# Shaping a nanobody against ribosomal protein uS8

The target was bacterial small ribosomal subunit protein uS8: MNDRISDLLARLQNGIIARKETINVPVTKGNKGVLDILKREEMINGYENDPEDVTMFRVTYMYTDGEPEVSKFVRISKPGLRKYVTAKDIKPVMNGRGISIISTSQGLMSGAVAKSKKLGGELICEIW

The starting nanobody, numbered sequentially along its chain, was: EVQLVESGGGVVQPGRSLRLSCAASGFTENFASEHWVRQAPGKGLEWIGNITLDGRKRYNPSLKSLVTISRDDSTNTLYLQMNSLRAEDTAIYYCARRDISWDPSSLSFAYWGKGTLVTVSS

Predicted complex (target, then binder):
Amino acid sequence: MNDRISDLLARLQNGIIARKETINVPVTKGNKGVLDILKREEMINGYENDPEDVTMFRVTYMYTDGEPEVSKFVRISKPGLRKYVTAKDIKPVMNGRGISIISTSQGLMSGAVAKSKKLGGELICEIW
Amino acid sequence: EVQLVESGGGVVQPGRSLRLSCAASGFTENFASEHWVRQAPGKGLEWIGNITLDGRKRYNPSLKSLVTISRDDSTNTLYLQMNSLRAEDTAIYYCARRDISWDPSSLSFAYWGKGTLVTVSS
Repeated sequence: MNDRISDLLARLQNGIIARKETINVPVTKGNKGVLDILKREEMINGYENDPEDVTMFRVTYMYTDGEPEVSKFVRISKPGLRKYVTAKDIKPVMNGRGISIISTSQGLMSGAVAKSKKLGGELICEIW
Repeated sequence: EVQLVESGGGVVQPGRSLRLSCAASGFTENFASEHWVRQAPGKGLEWIGNITLDGRKRYNPSLKSLVTISRDDSTNTLYLQMNSLRAEDTAIYYCARRDISWDPSSLSFAYWGKGTLVTVSS
């Protein structure tokens, strides 16, 4: 993972602040991994390759009763200061209302999935 | 073979509470979310709420004050707690699981239970 995840999170955060229905983010393996987790957790409605720009995903936010399902995207581990957790030390985010994303030996996964598989790794971000 | 089996339905008086259970078996891997859905006599399906793999919960806004969804991972059992039941809560209650389809526009569920009837009547 590199600083491209911080760019993804900033774009996602700005789109929520602006109450947009969709935003565009660059197509990268890391971004796809994060978006797949968000879709599985129903924090976004989905994403697709942008039909007008093959270098971009078009992400559709999930709103329920006019309010976004996510409000905050926080990068934790950064290239200059990496953060790691053991499976036992993975904690709920916002009392279970959010998720963490862990980079493990088996790839990116949510903190709950990582904990259930007894995998630790790099704590990439927390999202709520 | 995958199965979802609801239980706990029956006849209850207005104002009472009821907890429904959904026992899951035969599931080997990842699912996106587990849902409760109901269908009142002569009406369409009404989504009640869900719980995701990470345990995050969402509810139909019109029902959120009346219901609570929970899950016991050790028994693979999904629960629906309903409070202050009224006659309009009479319905067949289903549990359902969304498969790992990536179609963002799909609201279909891959797996359904047979349902359990709740009748709220004096």

Every structure and binding outcome here came from computation, not measurement.

## CDR2 and the target's Glu41 and Glu42

The first mutant swapped the binder's Asp54 to Tyr and Arg58 to Ile. Asp54 had hydrogen-bonded to the target's Glu41 and Ser110, while Arg58 formed a salt bridge with target Glu42. Computed binding went down. No reliable pose emerged, but added bulk at 54 or the lost charge at 58 could have been responsible.

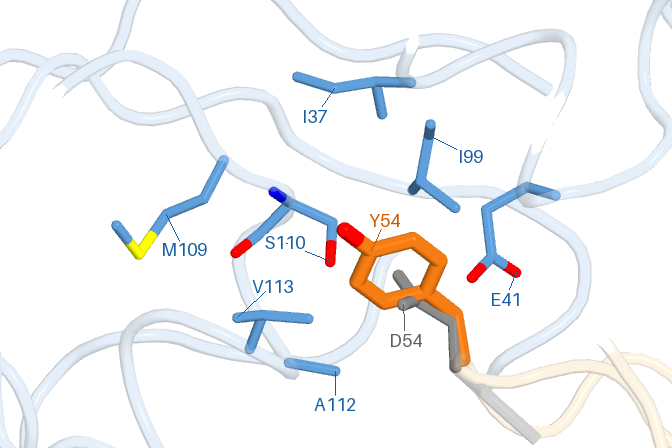
Asp54 to Tyr overlaid on the earlier pose, with the old side chain gray, the new one orange, and target residues including Glu41 and Ser110 blue. Dashes in these pictures mark polar contacts in a single prediction; a bond that most other predictions lack is treated as absent in the text.

Next came Thr52 to Lys and Leu53 to Asn, again in the starting design. Thr52 had hydrogen-bonded to target Glu41, and Leu53 rested against target Val113. This mutant ranked lower and could not be placed with confidence. Lysine's charge might seem to suit a nearby glutamate, but it may have been too long for threonine's spot.

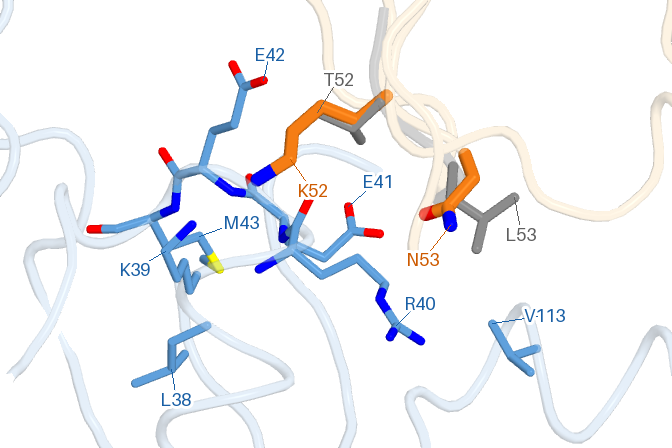
Thr52 to Lys and Leu53 to Asn on the earlier pose, near target Glu41 and Val113.

Arg58 to Lys and Ile100 to Val were conservative swaps. Besides pairing with target Glu42, Arg58 had lain against target Met62 and Glu69; Ile100 only grazed target Arg40. The modelled interaction got weaker, leaving the pose uncertain. Positive charge alone may not replace arginine's broad, flat tip, though the valine could also have mattered.

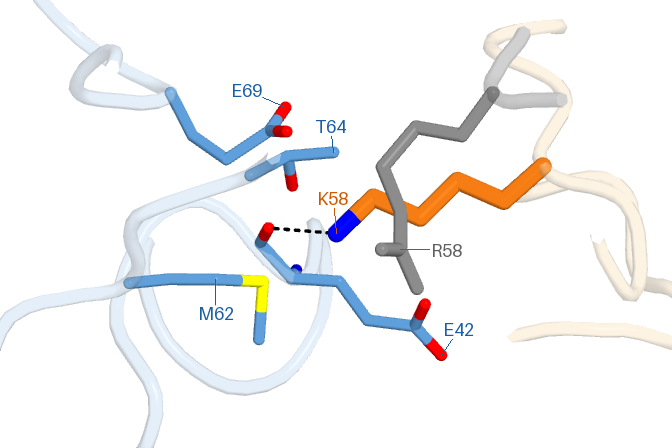
Arg58 to Lys beside target Glu42, Met62 and Glu69.

Another mutant combined Asp54 to His, Arg58 to Lys and Pro104 to Ile. The first two sites adjoined the target's Glu41 and Glu42, while Pro104 brushed its Lys39, Asn45 and Gly46. Predicted binding was weaker than at the start. With no dependable structure, the contacts could not explain why.

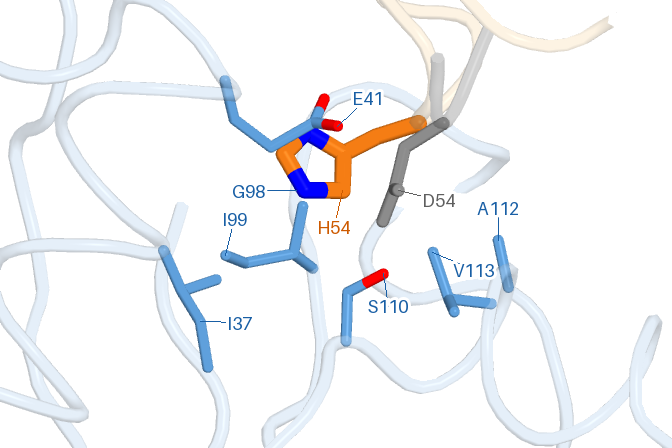
Asp54 to His on the earlier pose, near target Glu41, Ile99 and Ser110.

## CDR1 and CDR2 beside the target's Arg40

Phe31 to Glu was paired with Leu53 to Pro. Phe31 had no consistent partner, and Leu53 touched target Val113. The mutant was predicted to bind far more tightly and became the running best.

Pro53 now sat against target Arg40, which Glu31 lightly touched. New salt bridges joined binder Asp54 to target Arg40 and binder Arg56 to target Glu41, although Asp54 lost contact with target Ile99. Proline restricts the backbone and may have steadied the loop for these pairings, but neither swap was tested alone.

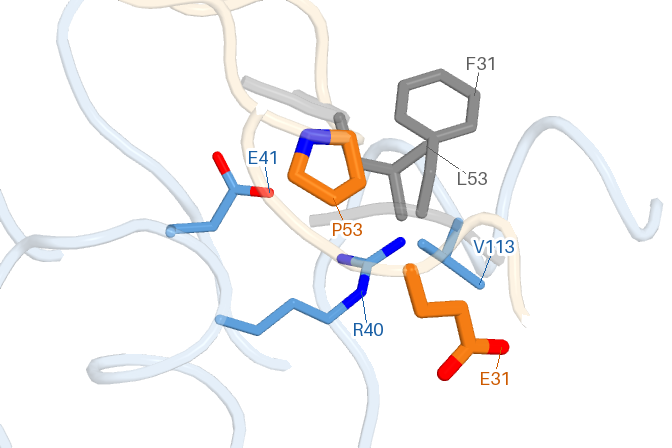
Leu53 to Pro and Phe31 to Glu with target Arg40, Glu41 and Val113.

## Charges facing the target's glutamates

On this new background, Arg58 to Ser and Arg98 to Leu replaced arginines that each formed a salt bridge with target Glu42. Computed binding fell steeply, and no convincing pose was found. The glutamate had probably lost the positive partners that offset the cost of burying its charge.

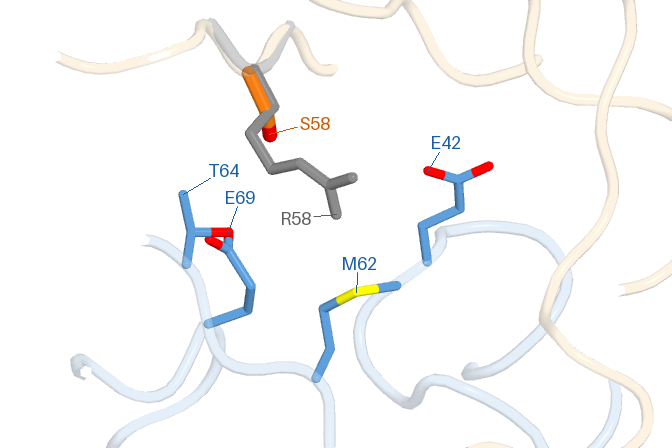
Arg58 to Ser on the earlier pose, facing target Glu42, Met62 and Glu69.

Thr52 to Glu came with Pro104 to Asn. Thr52 had hydrogen-bonded to target Glu41, whereas Pro104 scarcely reached target Asn45. The pair ranked far lower than the running best. Its placement was unresolved, but repulsion between Glu52 and the target's glutamates is a plausible cause.

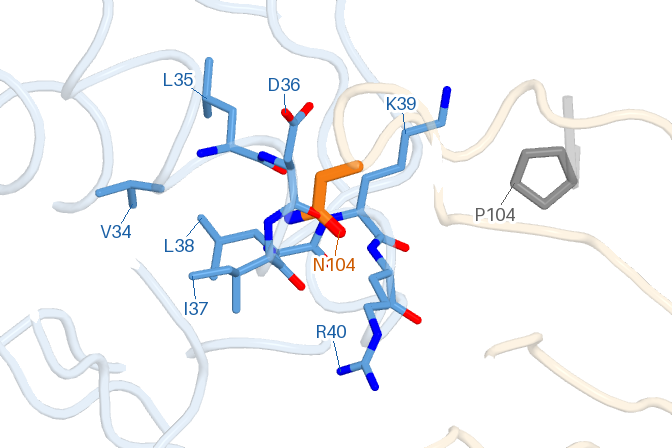
Pro104 to Asn on the earlier pose, with the target stretch from Val34 to Arg40.

Glu31 to Leu and Arg58 to Glu altered a faint contact with target Arg40 and a salt bridge with target Glu42. The modelled interaction got much weaker, with no trustworthy pose. Reversing the charge at 58 probably set it against the target's acidic Glu42 and Glu69.

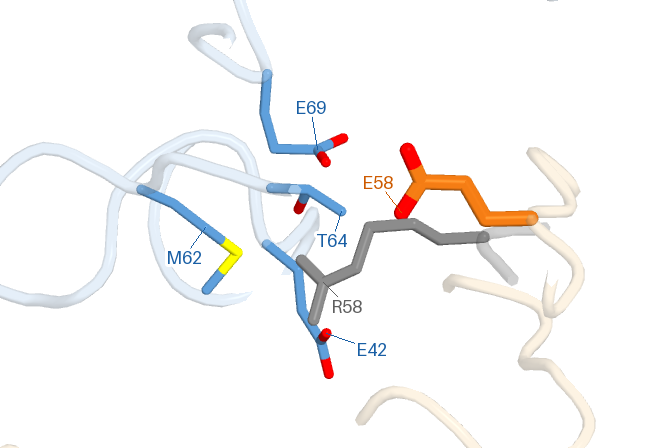
Arg58 to Glu near target Glu42, Met62 and Glu69.

The next mutant carried Glu31 to Tyr, Arg98 to Ala and Pro104 to Thr. Arg98 had paired with target Glu42, while Glu31 and Pro104 skimmed target Arg40 and Asn45, respectively. Together the swaps were expected to reduce affinity.

Tyr31 reached the target's Val113 and hydrogen-bonded to its Arg40 and Lys117, but Ala98 and Thr104 made no lasting contact. Binder His35 also lost its hydrogen bond to target Glu42. The gains around the tyrosine apparently could not offset the losses around that glutamate.

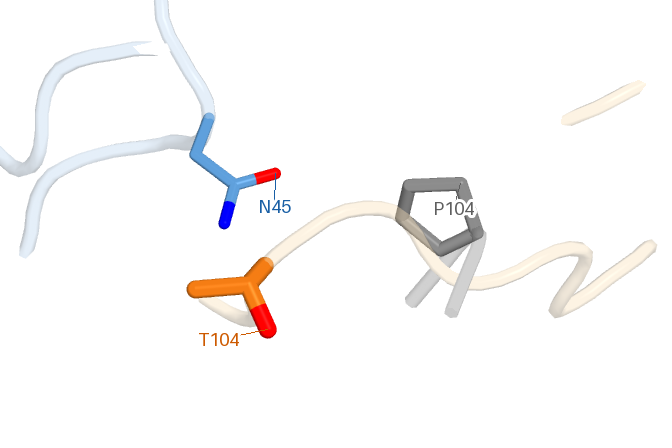
Pro104 to Thr near target Asn45, with the old binder overlaid on the new pose.

## The polar side chains of CDR1 and CDR2

Glu31 to Asp was tried with Asp54 to Lys. Glu31 had lightly touched target Arg40; Asp54 formed a salt bridge with that arginine but also lay near the like charge of target Glu41. Predicted binding dropped sharply, and the pose was uncertain. Lysine may have crowded the site or repelled the target arginine.

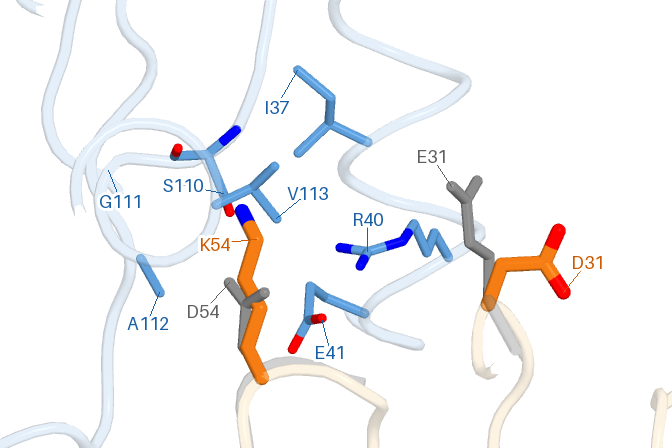
Asp54 to Lys and Glu31 to Asp on the earlier pose, near target Arg40, Glu41 and Ser110.

Ser33 to Lys, Asp54 to Glu and Arg56 to Tyr followed. Ser33 had hydrogen-bonded to target Glu42, and Asp54 to target Ser110. Arg56 paired with target Glu41 and bonded to the backbone of target Arg97. This mutant ranked far lower, with no clear binding position. Longer chains at 33 and 54, or the missing arginine, may have disrupted a closely fitted polar network.

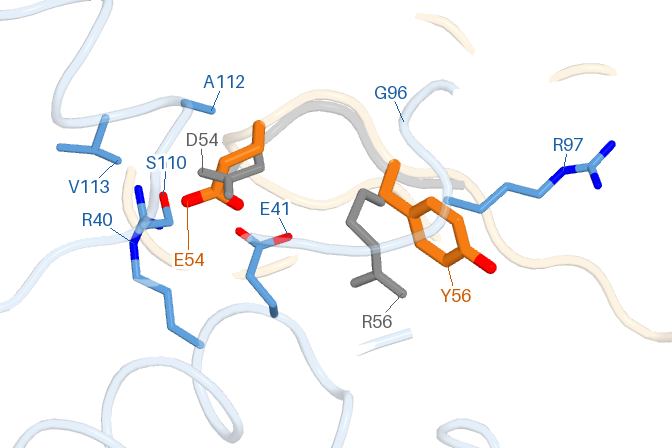
Arg56 to Tyr and Asp54 to Glu on the earlier pose, beside target Glu41, Arg97 and Ser110.

Ser33 to Lys reappeared with Asn50 to Ser and Pro104 to Asn. Ser33 and Asn50 had both hydrogen-bonded to target Glu42, and Pro104 grazed target Asn45. The result was predicted to bind much more weakly. No reliable pose was available, but lysine may have been too long, and serine too short, to preserve those bonds.

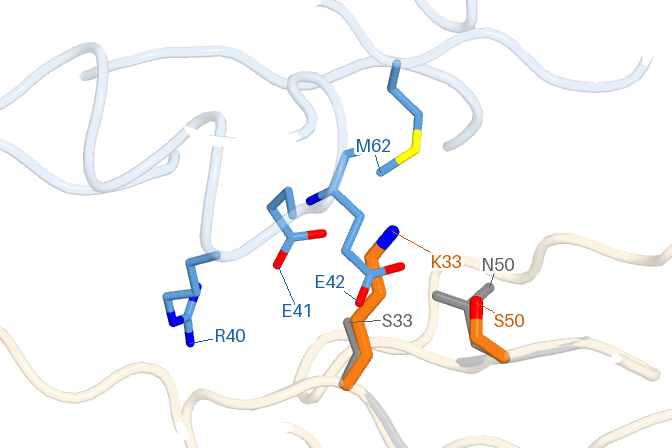
Ser33 to Lys and Asn50 to Ser on the earlier pose, around target Glu42.

Another mutant joined Asp54 to Ser with Leu107 to Gln. Asp54 had lain by the target's Arg40, Glu41 and Ser110, while Leu107 had no regular partner. Computed binding went up, and both swaps entered the running best.

Ser54 kept the backbone hydrogen bond to target Glu41 and also bonded to it through its side chain. Gln107 hydrogen-bonded to target Asn45, and binder Glu31 gained a salt bridge with target Lys117. Replacing a repelling charge with a small hydroxyl plausibly helped, though the glutamine may share the credit.

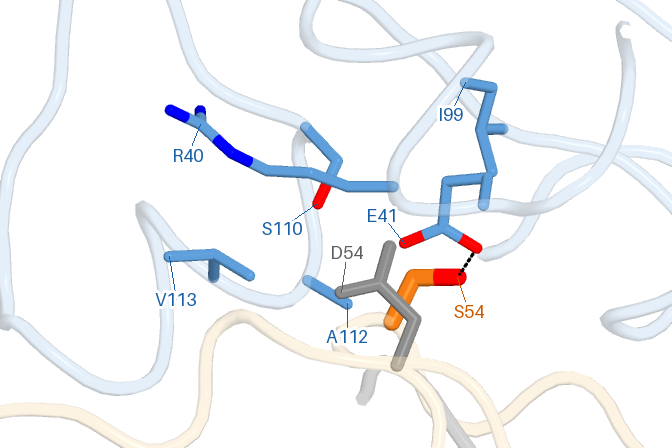
Asp54 to Ser with target Arg40, Glu41 and Ser110.

Asn50 to Ile, Ser54 to Asn and Arg98 to Tyr came next. Asn50 and Arg98 had been polar partners of target Glu42, and Ser54 of target Glu41. The modelled interaction became far weaker.

Asn54 made new hydrogen bonds to the target's Gly98, Ser110 and Ala112. However, Ile50 merely rested on target Glu42, and Tyr98 had no stable contact. Stripping polar partners from that glutamate probably outweighed the additions.

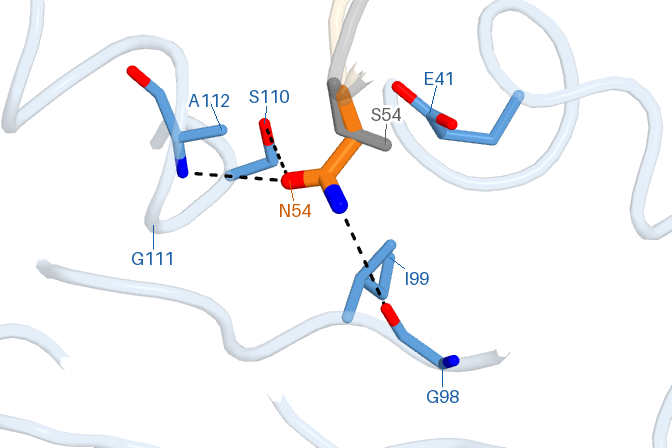
Ser54 to Asn among target Glu41, Gly98, Ser110 and Ala112.

## CDR3 and the target strand at Tyr47

Glu34 to Met, Trp102 to Ala and Asp103 to Pro were made together. Glu34 had no persistent target contact, and Asp103 only brushed target Lys39. Trp102 lay across the target's Lys39, Gly46, Tyr47 and Glu48. The mutant ranked higher and became the running best.

Ala102 made a backbone hydrogen bond to target Lys39, Pro103 grazed target Glu48, and binder Pro104 settled onto target Tyr47. Met34 found no partner. Binder Glu31 lost its salt bridges, and Arg58 now paired with target Glu69 instead of Glu42. A slimmer, stiffer CDR3 may have fitted the strand better, although the swaps' effects cannot be separated.

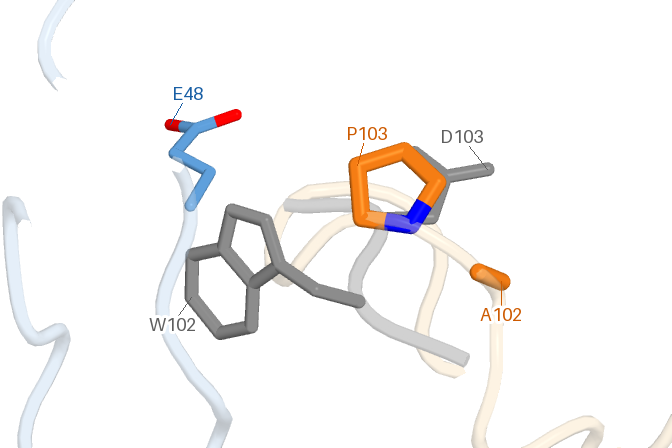
Trp102 to Ala and Asp103 to Pro near target Glu48, with the old binder overlaid on the new pose.

## CDR2 across the acidic patch

Asn50 to Gln, Ser54 to Arg and Arg58 to Leu changed the partners of the target's Glu42, Glu41 and Glu69, respectively. Computed binding went down sharply, with no credible pose. Longer side chains at 50 and 54 may have spoiled the hydrogen-bond geometry, and leucine could not supply a salt bridge.

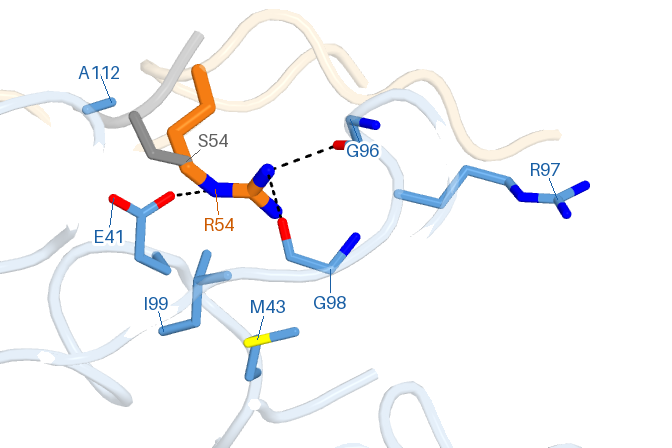
Ser54 to Arg near target Glu41, Met43 and Arg97.

## What uS8 wants from a binder

The best design overall carried Phe31 to Glu, Glu34 to Met, Leu53 to Pro, Asp54 to Ser, Trp102 to Ala, Asp103 to Pro and Leu107 to Gln. It ranked far higher than the start, with a confidently predicted interface.

Its sequence was: EVQLVESGGGVVQPGRSLRLSCAASGFTENEASMHWVRQAPGKGLEWIGNITPSGRKRYNPSLKSLVTISRDDSTNTLYLQMNSLRAEDTAIYYCARRDISAPPSSQSFAYWGKGTLVTVSS

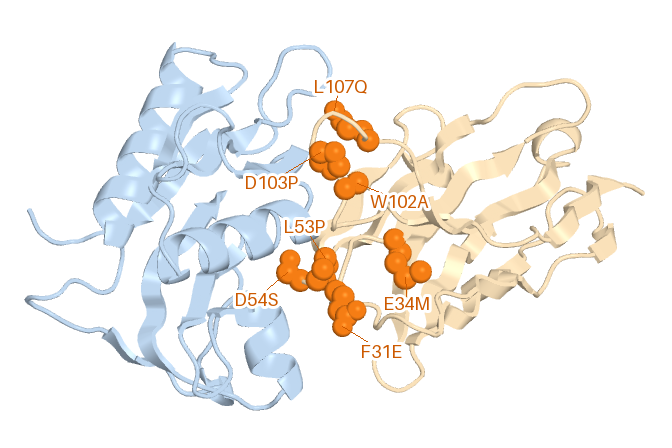
The final complex, with the target pale blue, the binder pale orange and side chains that differ from the start as orange spheres.

The predictions favored surrounding the target's glutamates with well-sized polar partners: binder Thr52, Ser54 and Arg56 at Glu41, binder Ser33, His35 and Asn50 at Glu42, and binder Arg58 at Glu69. Around this core, they favored Pro53 against target Arg40, CDR3 backbone bonds to target Lys39, Pro104 on the target strand around Tyr47, and Gln107 beside target Asn45.

They disfavored acids at binder positions 52 and 58, lysine at 33, and large side chains at 54. Every mutant that replaced Arg58 or Arg98 ranked lower, although Arg98 was not among the final design's main contacts. Because the swaps always came in groups, these preferences remain inferences from combinations.